# Designing a nanobody against an N-acetylmuramoyl-L-alanine amidase

The target is an N-acetylmuramoyl-L-alanine amidase from Enterobacteriaceae, possibly just one domain of it: MNAHWSSKKSNFFRKNIKLLTKYLFFESQGIPDKVDIVSRLKTYGYSISGVETDDGYKALVRAFQLHFRQKNYDGIMDAETAAILYALLEKYFPGK

The starting nanobody, numbered sequentially along its chain, is: QVQLQESGGGLVQAGGSLRLSCAASGGTSSLDVMAWFRQAPGKAREFAAGIDLDDGSTDYEDSVKGRFTISRDNAKNTMYLQMNSLKPEDTAVYYCAAATLSTSGGGFYISLSSYWGKGTQVTVSS

Computed backbone of the complex, before any changes:
């Protein structure tokens, strides 16, 4: 399975103070609640069918992680995963 | 392993100034961002100021803009927070934080790491 980042995605993350400050913020304050997380994943383009169950939510988070955080795709929303998601939304879906 | 040590906290009268320092050691050439967070009694820890260690760009929480200045030394292993026009509301434990972003050249994964100091007390009396 190919897990390569495109050159475009790598450049986005390399010098992004907003990504890293979001990471520090979420680590300090906690991540957004599940309703907000699911809404953000839907905005990015993920199917949210099945998220009513814990297993369905875990599968959704894992699908996101497989694209953007290959180090660990355990299906657990953590500060790192949330920071990546919200930084991507700011870049590609501003105002949403 | 990166370690962060804050210094410069203390007691100061309202209107006064303090300068906080944060010394980073243990593999600091990979740090991408350093920041100050603060935690007032009975409140959540909150972002105060941050700096990009590569290009020097900064970001500030609104209540400290114009009064606090974040900076770093040339070696990028010590960060400073100059705090002017201090108010009793600035009373808090101030924490130094740092973060890194790592990616493989082939893009196999992204990895974020964070590091936190133990904090330094700043008390502003009226």
């Amino acid at each position: 399975m190919n897990a390569h980042w495109s050159s475009k995605k790598s450049n986005f993350f390399r010098k992004n103070i907003k990504l890293l400050t979001k990471y520090l913020f979420f680590e300090s304050q906690g991540i957004p609640d599940k309703v907000d997380i699911v809404s953000r994943l839907k905005t990015y383009g993920y199917s949210i069918s099945g998220v009513e169950t814990d297993d369905g939510y875990k599968a959704l988070v894992r699908a996101f992680q497989l694209h953007f955080r290959q180090k660990n795709y355990d299906g657990i929303m953590d500060a790192e995963t949330a920071a990546i998601l919200y930084a991507l939304l700011e870049k590609y879906f501003p105002g949403k | 392993q990166v370690q962060l040590q804050e210094s410069g906290g203390g007691l100061v009268q309202a209107g006064g100034s303090l300068r906080l320092s944060c010394a980073a050691s243990g593999g600091t050439s990979s740090l991408d961002v350093m920041a100050w967070f603060r935690q007032a009694p009975g409140k959540a820890r909150e972002f105060a100021a941050g700096i990009d260690l590569d290009d020097g760009s900064t970001d500030y929480e609104d209540s400290v803009k114009g009064r606090f200045t974040i900076s770093r030394d040339n070696a990028k292993n010590t960060m400073y927070l100059q705090m002017n026009s201090l108010k009793p509301e600035d009373t808090a434990v101030y924490y130094c934080a740092a973060a890194t972003l790592s990616t493989s050249g082939g893009g196999f994964y992204i990895s974020l790491s964070s590091y936190w100091g133990k904090g330094t007390q700043v008390t502003v009396s009226s």

All structures and binding changes here are computed predictions, not laboratory measurements.

## I51->P/A97->M

The binder's I51, in CDR2, grazes target I17, while A97, in CDR3, rests against target L24. Is I51->P/A97->M predicted to be favourable or unfavourable for binding?

Unfavourable. The mutant cannot be placed on the target with confidence, so there are no new contacts to read. Proline may distort the backbone, or methionine may crowd L24. The starting design remains the parent sequence, the best so far and the base for the next mutant.

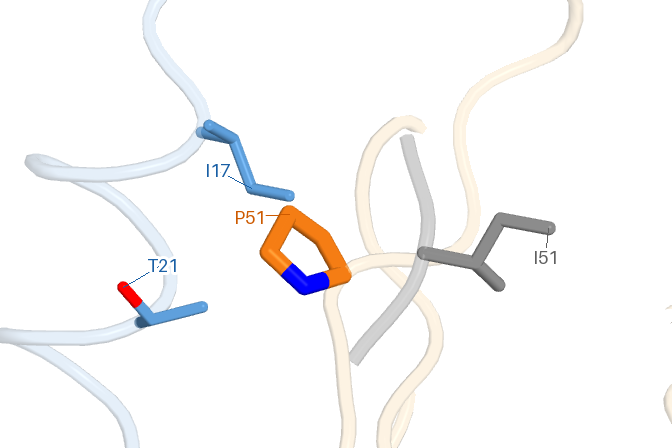
I51->P near target I17 and T21, with the mutant laid onto the parent's pose, the old side chain gray, the new one orange and target residues blue. Only one of the repeated predictions is pictured each time, with dashes for its possible hydrogen bonds; the description keeps to bonds found in a majority of the models.

## A99->W

In CDR3, A99 sits against the target's helical L20 and L24. Is A99->W a neutral change as far as predicted binding goes?

No, it is detrimental, and alanine stays. W99 keeps L24 and hydrogen-bonds to target S28, but it loses L20 and the binder adopts a different pose. The large ring probably cannot fit where the methyl group did.

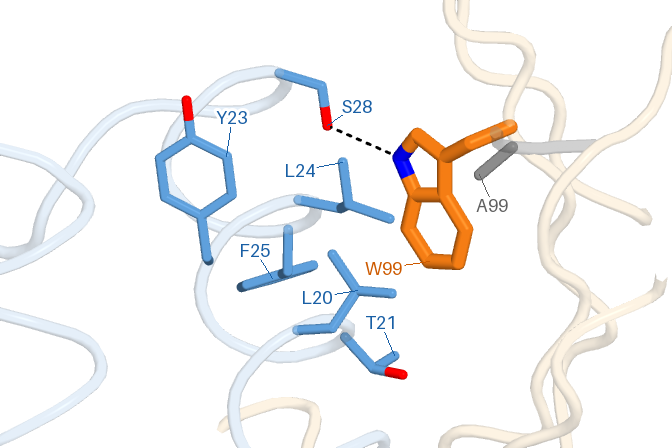
A99->W with target L20, Y23, L24 and S28.

## I110->V/S114->I

Further along CDR3, I110 contacts target F13 and I84, and S114 lies against target Y23 and hydrogen-bonds to E27. What happens to predicted affinity with I110->V/S114->I?

It falls sharply, and both changes are dropped. No reliable pose emerges. Valine offers less hydrophobic surface, and isoleucine has no hydroxyl to offer E27, so either could be responsible.

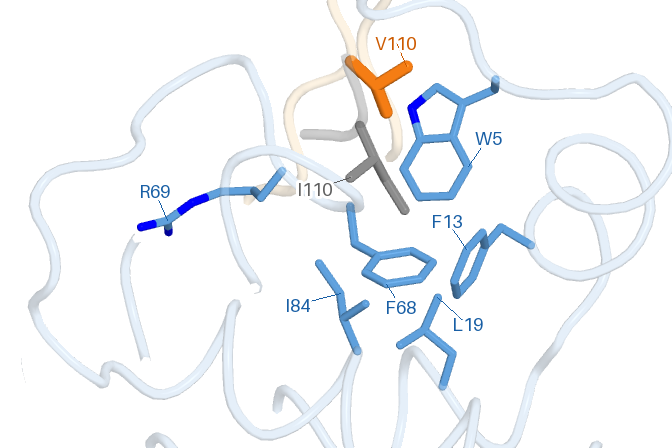
I110->V near target F13, L19 and I84, with the mutant laid onto the parent's pose.

## V33->T/S114->Q

V33, in CDR1, touches target I17 and L20, and S114 has its contacts with target Y23 and E27. Does V33->T/S114->Q improve the modelled fit at the interface?

No, predicted binding is about the same, and the parent sequence stands. T33 retains only L20, while Q114 lies against Y23 and E27 and preserves the hydrogen bond. Elsewhere, binder L101, I110 and W116 lose L20, I84 and L24 respectively. Keeping a polar partner for E27 may help the pair to be tolerated.

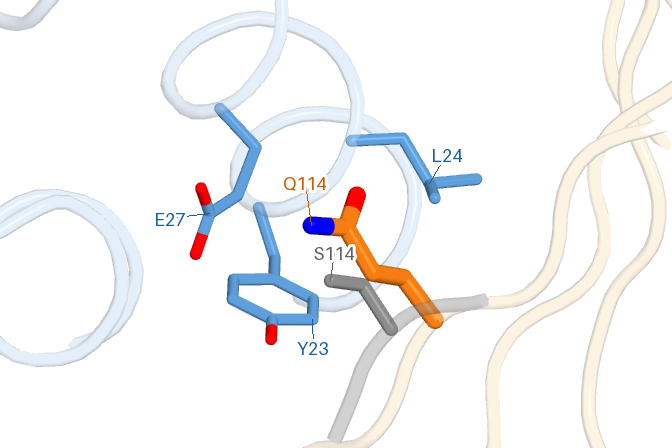
S114->Q with target Y23, L24 and E27.

## G107->R/F108->W

In CDR3, G107 has no stable contact with the target, and F108 only brushes its W5 and Q70. Should G107->R/F108->W be favourable or unfavourable for binding?

Neither; it looks neutral in the prediction and is not kept. R107 skims target K9 and Q70, and W108 settles against K9, F13 and Q70. Extra contact evidently need not mean a better design.

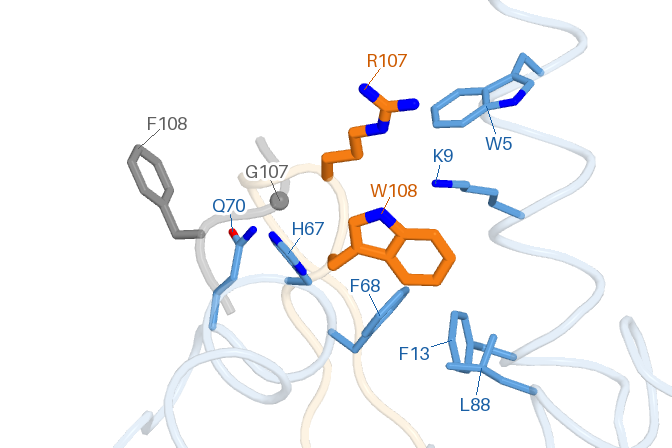
G107->R/F108->W near target W5, K9, F13 and Q70, with the old binder laid onto the new pose.

## L101->I

L101, in CDR3, meets a hydrophobic cluster formed by target F13, L19 and L20. Is L101->I expected to be neutral for binding?

No, it is predicted to be beneficial, and this mutant becomes the parent sequence. I101 keeps F13 and L20 but lets go of L19, so the contacts do not explain the gain. Isoleucine branches closer to the backbone, which might steady the loop.

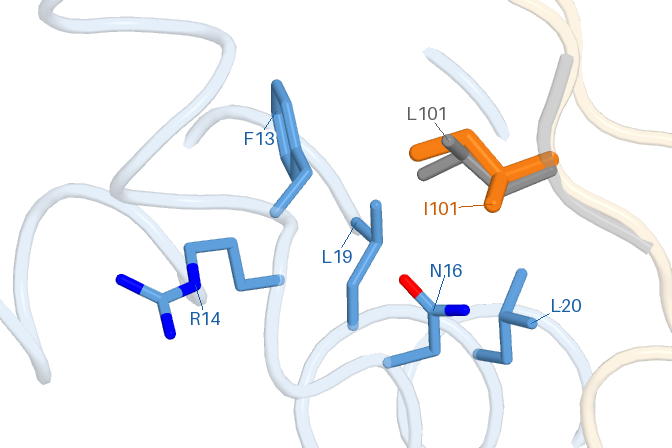
L101->I with target F13, L19 and L20.

## S114->R

The binder's S114 still touches target Y23 and hydrogen-bonds to the acidic E27. How does predicted affinity respond to S114->R?

It falls, so serine stays. R114 forms a salt bridge with E27 and contacts Y23 and L24, but binder W116 loses its own hydrogen bond to E27. Arginine may displace a useful interaction, a cost that a new charge pair does not necessarily repay.

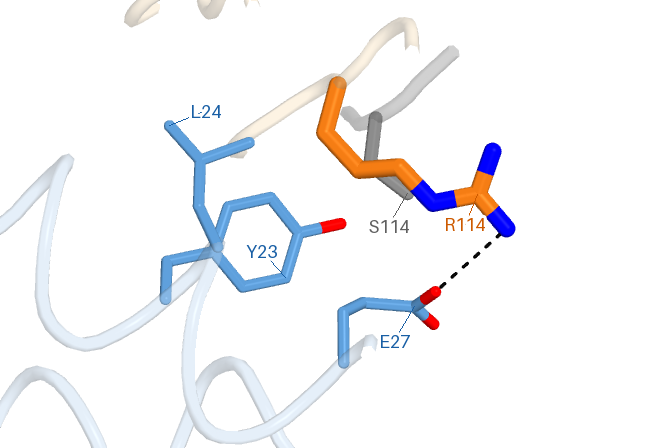
S114->R with target Y23, L24 and E27.

## D55->Q/S57->F

In CDR2, D55 makes no lasting target contact, and S57 just reaches target I17. Does D55->Q/S57->F improve modelled complementarity?

No, predicted binding worsens, and the pair is discarded. Q55 still finds no partner, and F57 only grazes I17. The contacts offer no explanation, though an exposed ring or the loss of negative charge near target K15 could matter.

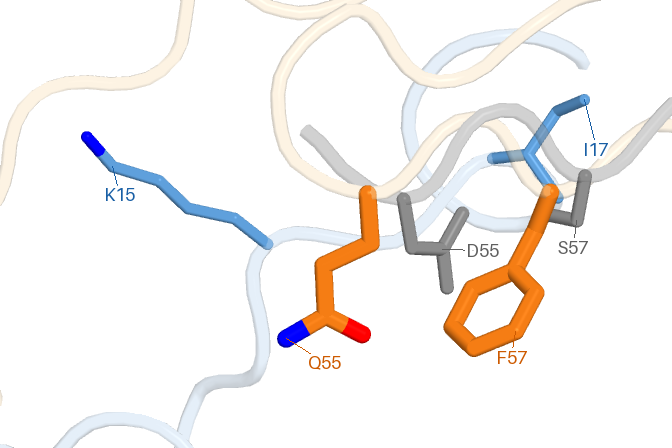
D55->Q/S57->F near target K15 and I17.

## F108->Y

In the current parent sequence, F108 lies against target M1 and W5. Is F108->Y favourable or unfavourable for predicted binding?

Neither; it looks neutral, and phenylalanine is retained. Y108 leaves those partners and lightly touches target K9 and F68. Since the ring moves at no apparent cost, it is probably not an anchor.

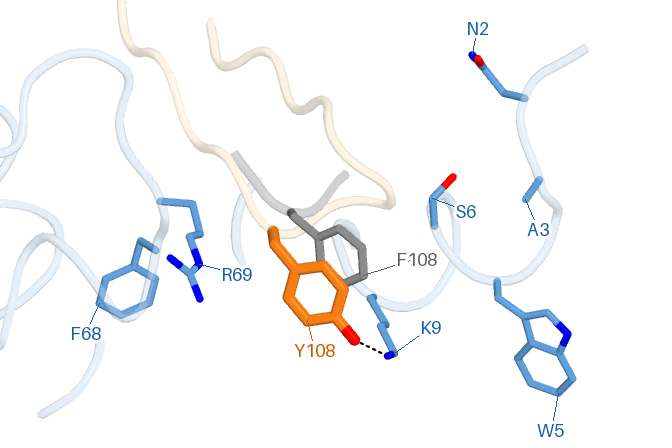
F108->Y with target W5, K9 and F68.

## A99->T

The methyl group of binder A99 contacts target L20 and L24. Is A99->T neutral for modelled binding?

No, it is detrimental and is rejected. T99 touches the same two leucines, but brings a branch and a hydroxyl to a nonpolar surface. Together with the tryptophan mutant, this suggests that the site has little room for more than alanine.

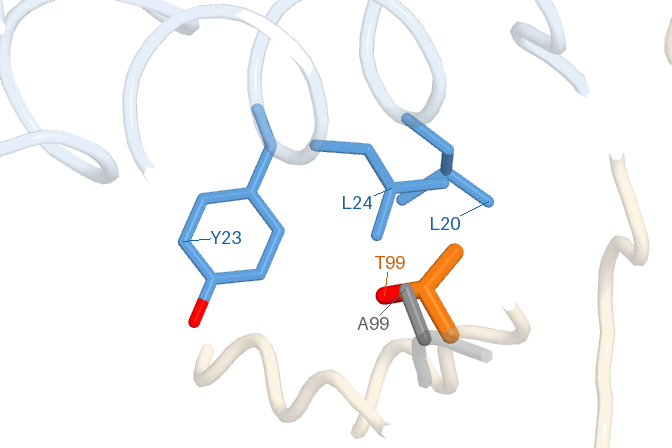
A99->T with target L20, Y23 and L24.

## D55->I/S57->F

Binder D55 has no regular partner on the target, and S57 is at the fringe of target I17. What does D55->I/S57->F do to predicted affinity?

It falls steeply, and the parent sequence is kept. I55 makes no stable contact, F57 skims I17, and binder I110 loses target I84. This mutant differs from D55->Q/S57->F only at position 55, so beside F57, isoleucine fares worse than glutamine. A hydrophobic side chain with nothing to bury against may be the reason.

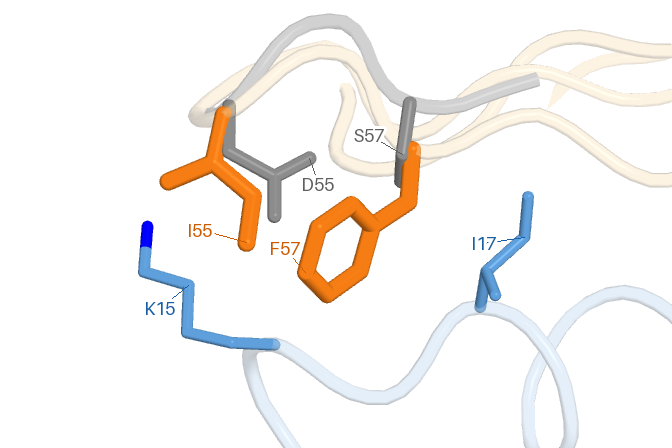
D55->I/S57->F near target K15 and I17.

## Y109->T/L112->Y

In CDR3, Y109 touches target Q70. L112 nestles against target L19, Y23 and E80, with a backbone hydrogen bond to E80. Does Y109->T/L112->Y improve the modelled interface?

No, predicted binding worsens, and neither change is carried forward. T109 contacts target K71 instead. Y112 keeps the leucine's contacts and adds L20, while binder I110 loses I84. The bulkier residue may nudge the loop, but the smaller one at 109 could equally be the cause.

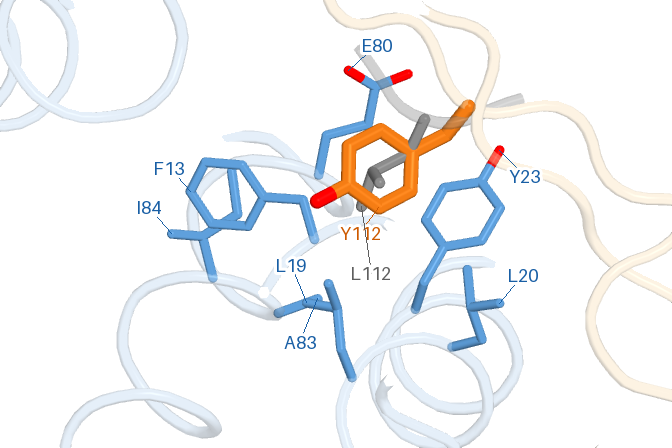
L112->Y with target L19, L20, Y23 and E80.

## F108->W

Binder F108 rests on M1 and W5 at the target's N-terminus. Taken alone, is F108->W predicted to be favourable or unfavourable?

Neither; it looks neutral and is not adopted. W108 moves to target S6 and K9, and binder Y109 picks up F68. The aromatic residues tried here appear interchangeable, perhaps because the ring has several places to rest.

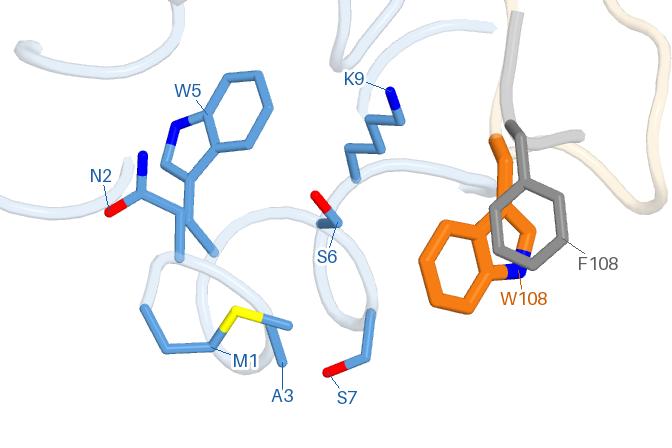
F108->W with target M1, W5, S6 and K9.

## D32->L/D52->M

D32, in CDR1, grazes target L20, and D52, in CDR2, lightly touches target K15, N16 and I17. Is D32->L/D52->M neutral for predicted binding?

No, it is strongly beneficial, and this mutant becomes the parent sequence. L32 lies against R14 and L20, and M52 against K15, I17 and L20. Binder D59 gains I17, I101 gains R14, and A99 trades L20 for Y23, while V33 loses I17 and R45 loses a backbone hydrogen bond to Q29.

Aspartate might seem a natural match for a region with arginine and lysine, but neither aspartate formed a salt bridge. Nonpolar replacements probably do better by covering I17, L20 and the hydrocarbon stems of the basic residues. The two changes share the credit, since neither is tested alone.

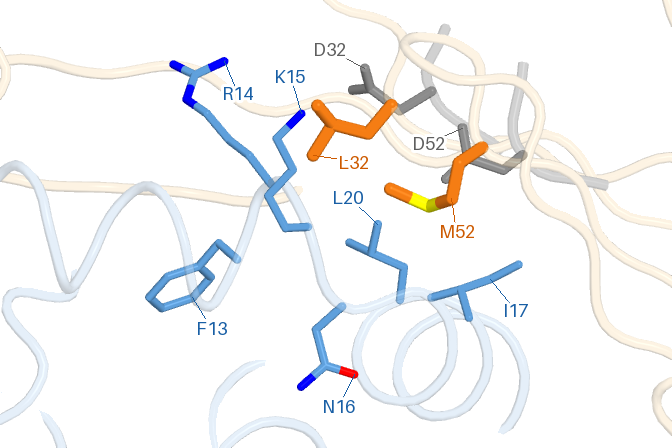
D32->L/D52->M with target R14, K15, I17 and L20.

## S57->D/L112->V

Binder S57 brushes target I17. L112 now contacts target F13, L20, Y23 and E80, with backbone hydrogen bonds to the last two. How does predicted affinity change with S57->D/L112->V?

It drops sharply, and both changes are rejected. D57 still only brushes I17, and V112 keeps F13 and Y23 but loses L20 and E80. Binder F108 gains a backbone hydrogen bond to S6, but D54 loses its salt bridge with K15, Y109 loses R69, and I110 loses F13. Valine may be too short for the site, though the added charge could also contribute.

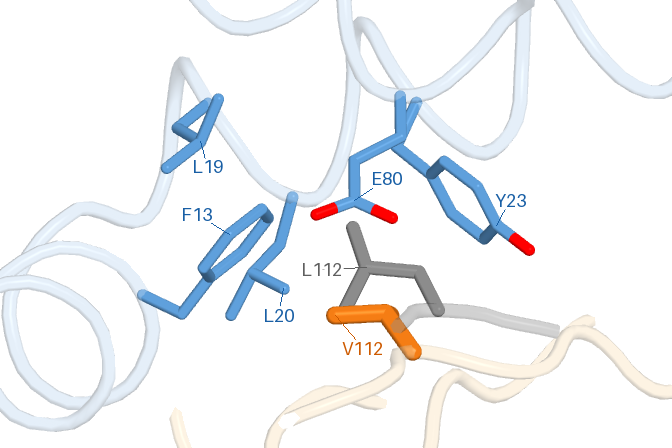
L112->V with target F13, L20, Y23 and E80.

## L112->A

Binder L112 spans target F13, L20, Y23 and E80. Does L112->A improve modelled complementarity?

No, predicted binding is much worse, and leucine stays. A112 retains only Y23, including the backbone hydrogen bond. Binder R45 regains its bond to Q29, but F108 and Y109 lose R69 and K71 respectively, and I110 loses a backbone hydrogen bond with R69. This single change suggests that the leucine both fills a hydrophobic site and holds the neighbouring stretch of CDR3 in place.

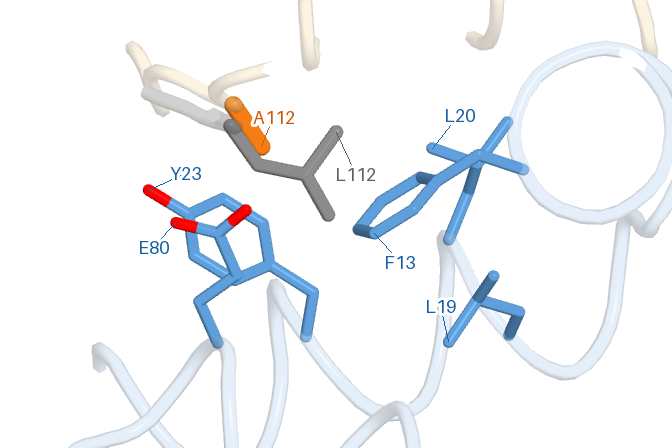
L112->A with target F13, L20, Y23 and E80.

## What this target wants from a binder

The best design carries D32->L/D52->M/L101->I and is predicted to bind far better than the start, with a confidently modelled interface: QVQLQESGGGLVQAGGSLRLSCAASGGTSSLLVMAWFRQAPGKAREFAAGIMLDDGSTDYEDSVKGRFTISRDNAKNTMYLQMNSLKPEDTAVYYCAAATISTSGGGFYISLSSYWGKGTQVTVSS

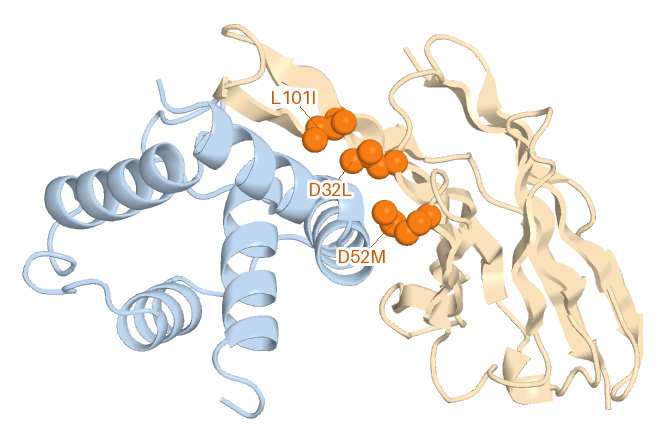
The final complex, with the target pale blue, the binder pale orange and the side chains that differ from the start as orange spheres.

The predictions favour nonpolar coverage of the target from F13 to F25. On the binder, that means leucine at 32 with methionine at 52 around target L20, isoleucine at 101, a small alanine at 99, and leucine at 112. Framework residues F37, F47 and W116 also contact the target's helical face, though they were never varied.

Polar contacts surround this core. Binder D54 and D59 form salt bridges with target K15 and K18, S114 hydrogen-bonds to E27, and the backbone of I110 pairs with target R69 and K71. Position 114 seems to suit an uncharged polar side chain, while 108 accepts any of the aromatics tried.

The predictions argue against enlarging A99, shrinking L112 or placing arginine at 114. Hydrophobic additions at 55 and 57 also fare poorly in the combinations tried, probably because they find so little target surface to cover.